The site on this diguanylate cyclase poses a problem of mixed chemistry. Its largely helical surface sets aromatic and aliphatic side chains among glutamines and charged residues, so a binder must cover nonpolar patches without leaving buried polar groups unpaired. The starting design is a 63-residue minibinder with two helices joined by a loop. All structures and outcomes here are computed from models of the interface, not measured.

Target sequence: MKPEEVFASLTAFQQGLAGHFDWLHRWYQAVLNRQDGVKFPDPAACACPFDQWHKNAGGTPFADFPDFAQLAAEHDEVHDKAAQLSGRAQAGLTVTTSDYETLMMSVLSFGATAQSLEREVWKALATVDPLTGLSNRQSMRTHLMGERDRAIRQKLPLSLALADIDHFKKINDGFGHSQGDKVLRAVAAVLKATVRPYDVVYRYGGEEFLLCLPGTNAENGALVLERIRAAIAALELTDDRGTPIPVTATFGIAEINADLSVDDAIELADRALYDGKLGGRNKVVITA

Starting binder and first parent sequence: SKEKEKRLEEMLEEVEENVDEVAEYYGFSDEVTEAIKELMKELTVKTYEKLFDMVLEVQKLKN

## Round 1: position 62

Leucine in place of binder Lys62 is predicted to be neutral. The lysine forms a salt bridge with target Glu101, whereas leucine rests against Glu101 and Thr97. The new packing may offset the loss of the ion pair and of contacts elsewhere, including that of binder Met40 with target Leu10. The parent sequence is kept.

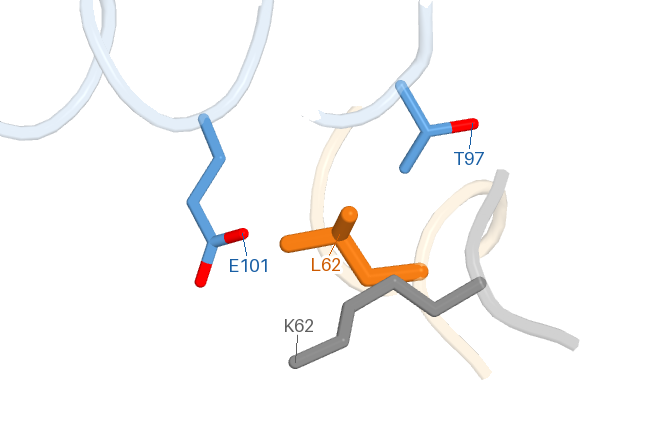
Leucine (orange) in place of binder Lys62 (gray), with target Thr97 and Glu101 (blue). Each close-up shows one of several predicted models, with close polar atoms joined by dashes; the description keeps to bonds found in a majority of the models.

## Round 2: position 40

Serine in place of binder Met40 ranks lower and is discarded. Methionine lies against target Leu10, but the mutant cannot be placed reliably on the target, so contacts offer no explanation. A small polar residue may weaken the second helix or its hydrophobic packing.

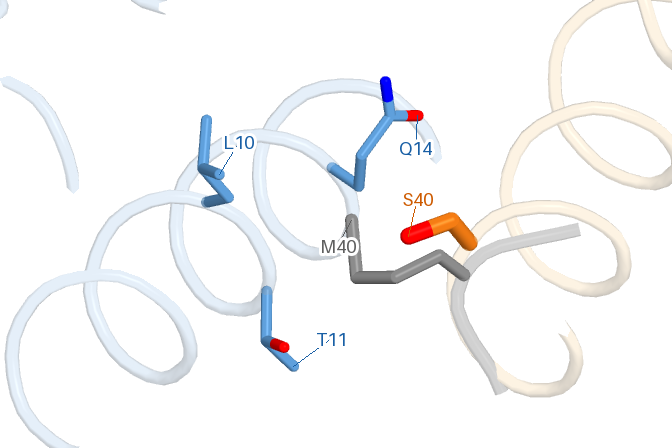
Serine in place of binder Met40, with target Leu10, Thr11 and Gln14.

## Round 3: positions 48, 50 and 62

Arginine in place of binder Tyr48, methionine in place of Lys50 and arginine in place of Lys62 are together computed to be unfavorable. In the parent sequence, Tyr48 meets target Phe21 and Gln115, while the lysines pair with target Asp22 and Glu101. The mutant's binding geometry is uncertain, and no single mutation can be blamed. None is retained.

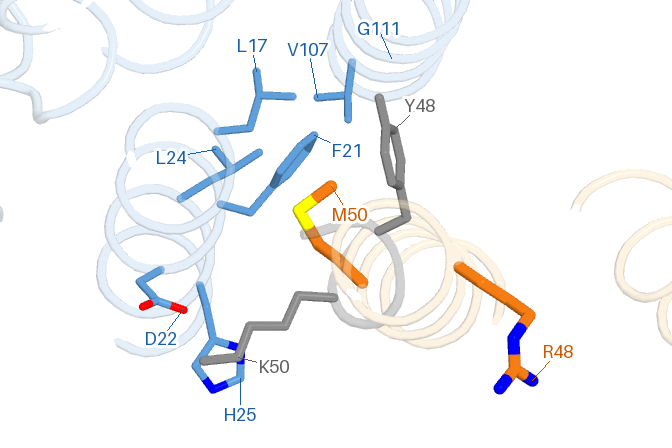
Arginine in place of binder Tyr48 and methionine in place of Lys50, with target residues including Phe21, Asp22 and His25.

## Round 4: position 39

With glutamine in place of binder Leu39, predicted affinity is much higher. Leucine only grazes target Thr11, whereas glutamine forms a hydrogen bond to it. Giving this polar residue a partner plausibly explains the gain, which comes even though binder Met40 and Lys46 lose contact with target Leu10 and Ala18. This variant becomes the parent sequence.

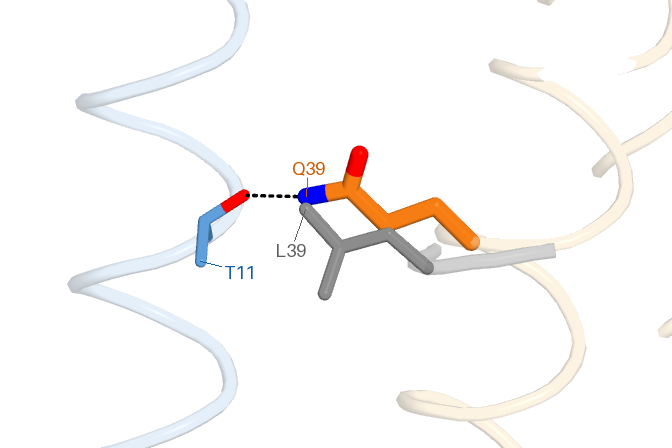
Glutamine in place of binder Leu39, with target Thr11.

## Round 5: position 43

Tyrosine in place of binder Leu43 is predicted to be strongly deleterious. It keeps leucine's contacts with target Thr11 and Gln14 and adds a hydrogen bond to Gln15. Farther along the helix, however, binder Val55 and Glu57 lose their packing against target Met104 and Tyr28. The ring may fit poorly and alter how the helix sits. Leucine stays.

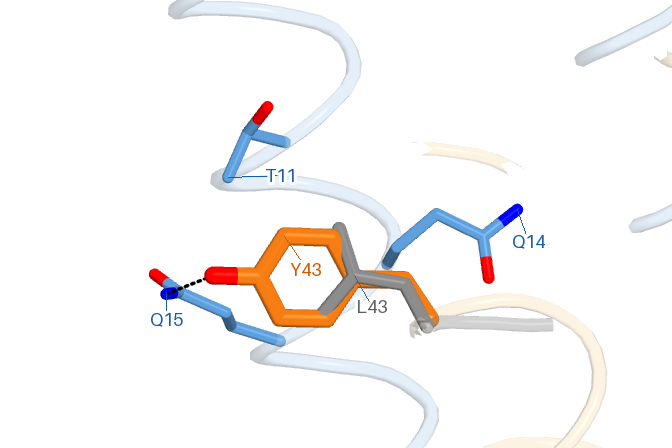
Tyrosine in place of binder Leu43, with target Thr11, Gln14 and Gln15.

## Round 6: position 48

Aspartate in place of binder Tyr48 lowers predicted affinity and is not kept. The tyrosine lies against target Phe21 and Gln115, while aspartate finds no lasting partner. Binder Thr47 also loses its hydrogen bond to the backbone of target Gln14. A short, charged side chain seems ill suited to covering this partly aromatic surface.

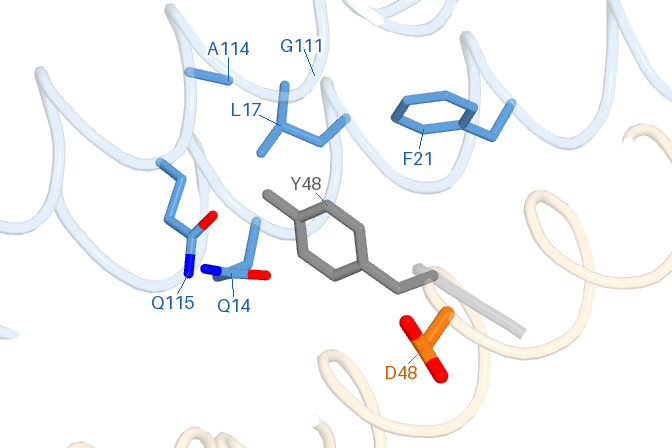
Aspartate in place of binder Tyr48, with target residues including Leu17, Phe21 and Gln115.

## Round 7: position 25

Aspartate in place of binder Tyr25 ranks far lower. In the parent sequence, this first-helix tyrosine leans on target Val128; aspartate merely brushes target Ala126. The likely cost is the loss of a broad packing surface, perhaps compounded by partial desolvation of the carboxylate. Tyrosine is retained.

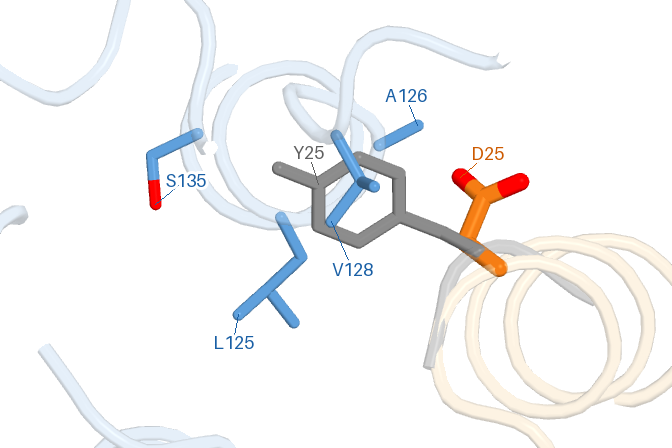
Aspartate in place of binder Tyr25, with target Leu125, Ala126, Val128 and Ser135.

## Round 8: position 43

Phenylalanine in place of binder Leu43 is computed to be highly unfavorable and is rejected. Leucine sits against target Thr11 and Gln14, but no dependable arrangement emerges for the mutant complex. Taken with round 5, this suggests that the difficulty lies in the ring and does not depend on tyrosine's hydroxyl.

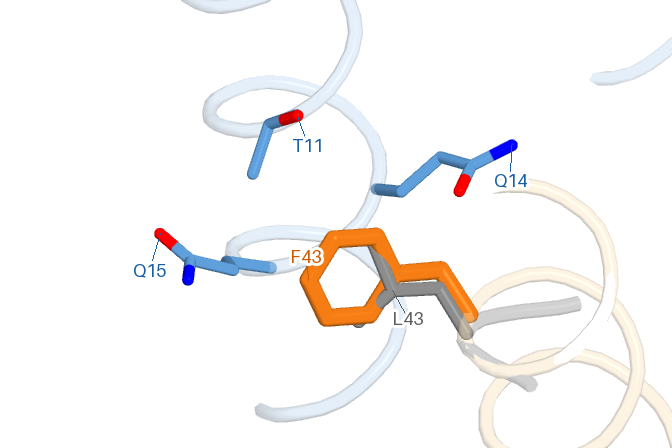
Phenylalanine in place of binder Leu43, with target Thr11, Gln14 and Gln15.

## Round 9: position 43

With histidine in place of binder Leu43, predicted affinity is much lower. Histidine still touches target Gln14 but gives up Thr11, and binder Thr47 loses its hydrogen bond to the Gln14 side chain. Even a smaller, more polar ring appears unable to match leucine's branched shape. The parent sequence stands.

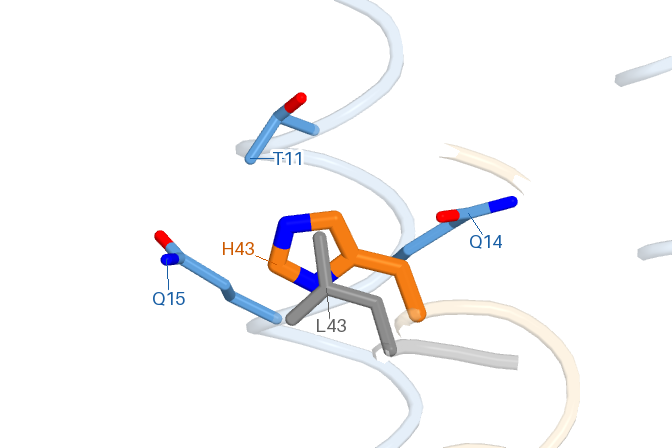
Histidine in place of binder Leu43, with target Thr11, Gln14 and Gln15.

## Round 10: position 14

Lysine in place of binder Glu14 is predicted to be deleterious. The glutamate, on the first helix, forms a salt bridge with target Arg119, whereas lysine makes no persistent contact. Repulsion between the new positive charge and the arginine is a plausible cause. The mutation is dropped.

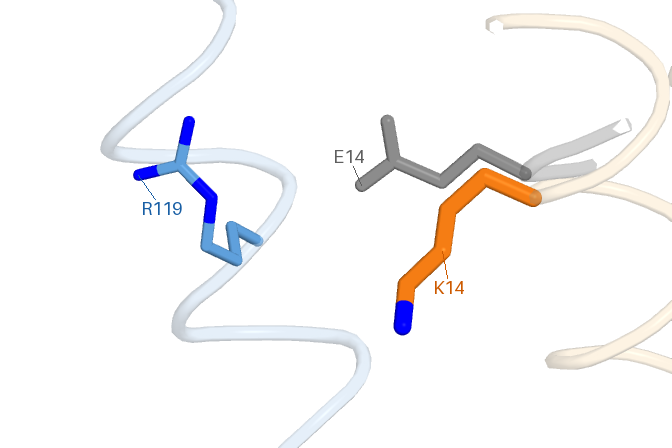
Lysine in place of binder Glu14, with target Arg119.

## Round 11: positions 7, 47 and 55

Isoleucine in place of binder Arg7, serine in place of Thr47 and serine in place of Val55 together leave the ranking about the same. Position 7 has no stable target contact in either form. Ser47 keeps the hydrogen bonding to target Gln14 and adds a bond to the Ala18 backbone, but no longer packs against Ala18 or Phe21. Ser55 scarcely reaches target Met104 and Leu108, which valine covers. Gains and losses may cancel, and the parent sequence is unchanged.

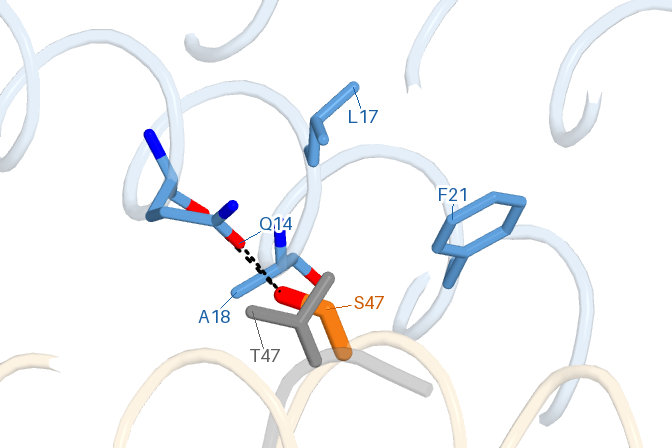
Serine in place of binder Thr47, with target Gln14, Leu17, Ala18 and Phe21.

## Round 12: position 28

Tyrosine in place of binder Phe28 is predicted to be strongly beneficial. From the binder's loop, phenylalanine contacts target Pro3 and Phe7. Tyrosine keeps Pro3, gives up Phe7 and forms a hydrogen bond to the backbone of target Met1. Nearby, binder Tyr26 shifts from target Pro3 to Met1 and Val6, and binder Val32 meets Pro3. The added hydroxyl probably helps anchor the target's N-terminal segment. The mutation enters the parent sequence.

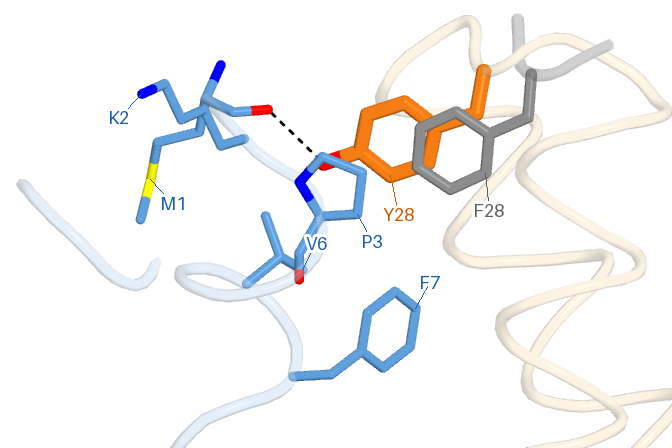
Tyrosine in place of binder Phe28, with target Met1, Lys2, Pro3, Val6 and Phe7.

## Round 13: positions 45, 48 and 62

Isoleucine in place of binder Val45, tryptophan in place of Tyr48 and leucine in place of Lys62 are together computed to be favorable, and all are carried forward. Neither residue at position 45 engages the target consistently. Trp48 retains target Phe21 and Gln115 and extends over Leu17, Gly111 and Ala114. Leu62 exchanges the salt bridge to target Glu101 for packing against Thr97 and Tyr100. The larger indole is a plausible source of the gain, since Leu62 alone is neutral in an earlier background, but no variant isolates it.

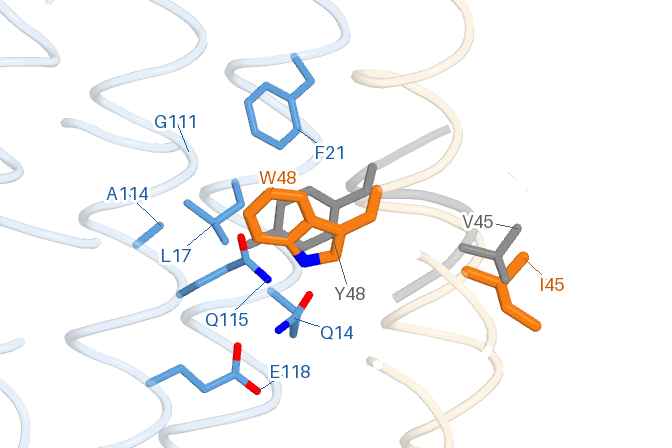
Tryptophan in place of binder Tyr48 and isoleucine in place of Val45, with target residues including Leu17, Phe21, Gly111, Ala114 and Gln115.

## Round 14: position 61

Methionine in place of binder Leu61 is predicted to be neutral. Near the end of the second helix, both side chains rest on target Leu32, which apparently accepts either hydrophobic shape. The parent sequence keeps leucine.

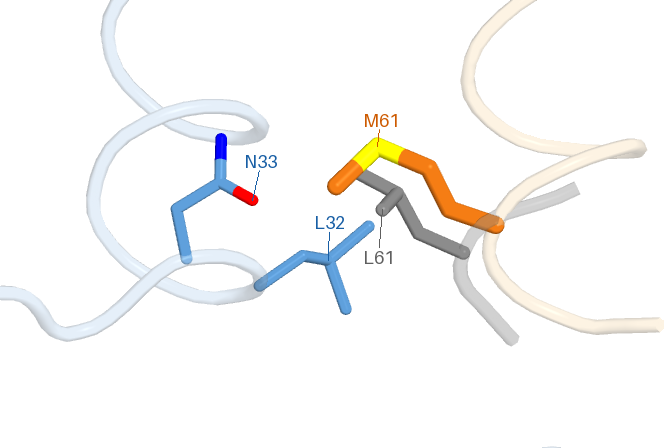
Methionine in place of binder Leu61, with target Leu32 and Asn33.

## Round 15: position 14

Aspartate in place of binder Glu14 leaves predicted affinity essentially unchanged and is not adopted. The shorter acid loses the salt bridge to target Arg119 and gains no steady contact. The ion pair therefore seems dispensable, which suggests that the penalty in round 10 stems from lysine's positive charge.

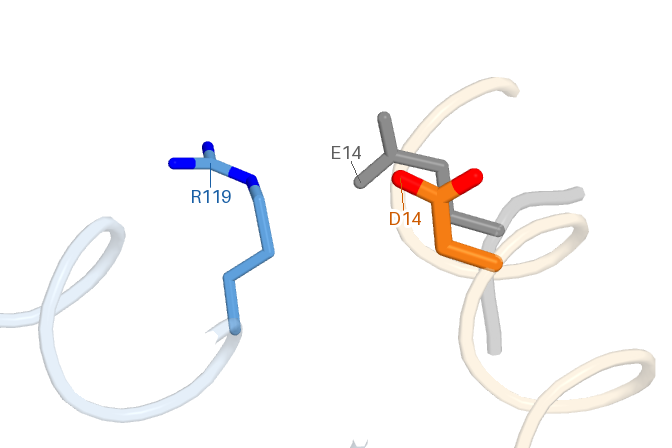
Aspartate in place of binder Glu14, with target Arg119.

## The resulting design and the target's preferences

The best design overall is that of round 13, which carries Tyr28, Gln39, Ile45, Trp48 and Leu62. It ranks far higher than the starting binder, and its interface is predicted with confidence.

Final sequence: SKEKEKRLEEMLEEVEENVDEVAEYYGYSDEVTEAIKEQMKELTIKTWEKLFDMVLEVQKLLN

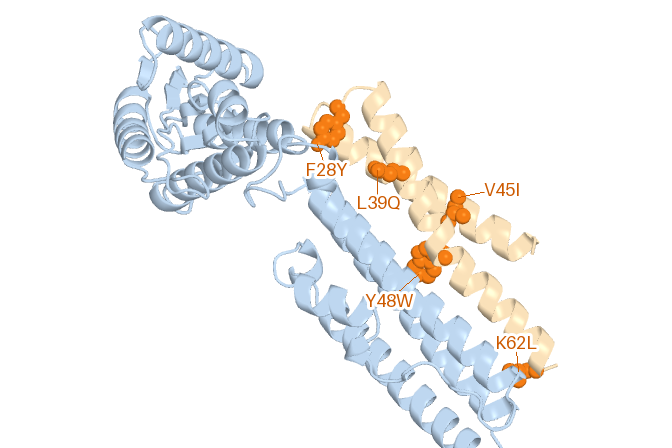
The whole final complex, with the target in pale blue, the binder in pale orange and the side chains that differ from the start as orange spheres.

On the binder's second helix, the predictions favor a nonpolar face edged with polar partners. Binder Trp48 and Leu51 cover target Phe21, while binder Met54, Val58, Leu61 and Leu62 cover the patch around target Tyr28, Leu32, Tyr100 and Met104. Alongside, binder Thr47 offers a hydroxyl to target Gln14, and binder Lys50 pairs with target Asp22. On the first helix, binder Val22 meets target Phe7, Trp122 and Leu125, and tyrosine is much preferred to aspartate at position 25.

The largest predicted gains come from side chains able to form hydrogen bonds: tyrosine at binder position 28, facing the target's N-terminus, and glutamine at 39, although its bond to target Thr11 is not among the final model's steady contacts. Binder position 43 favors leucine, 48 a large aromatic residue, 61 leucine or methionine, and 14 either acid. The predictions argue against aromatic rings at 43, aspartate at 25 or 48, serine at 40, and lysine at 14, opposite target Arg119.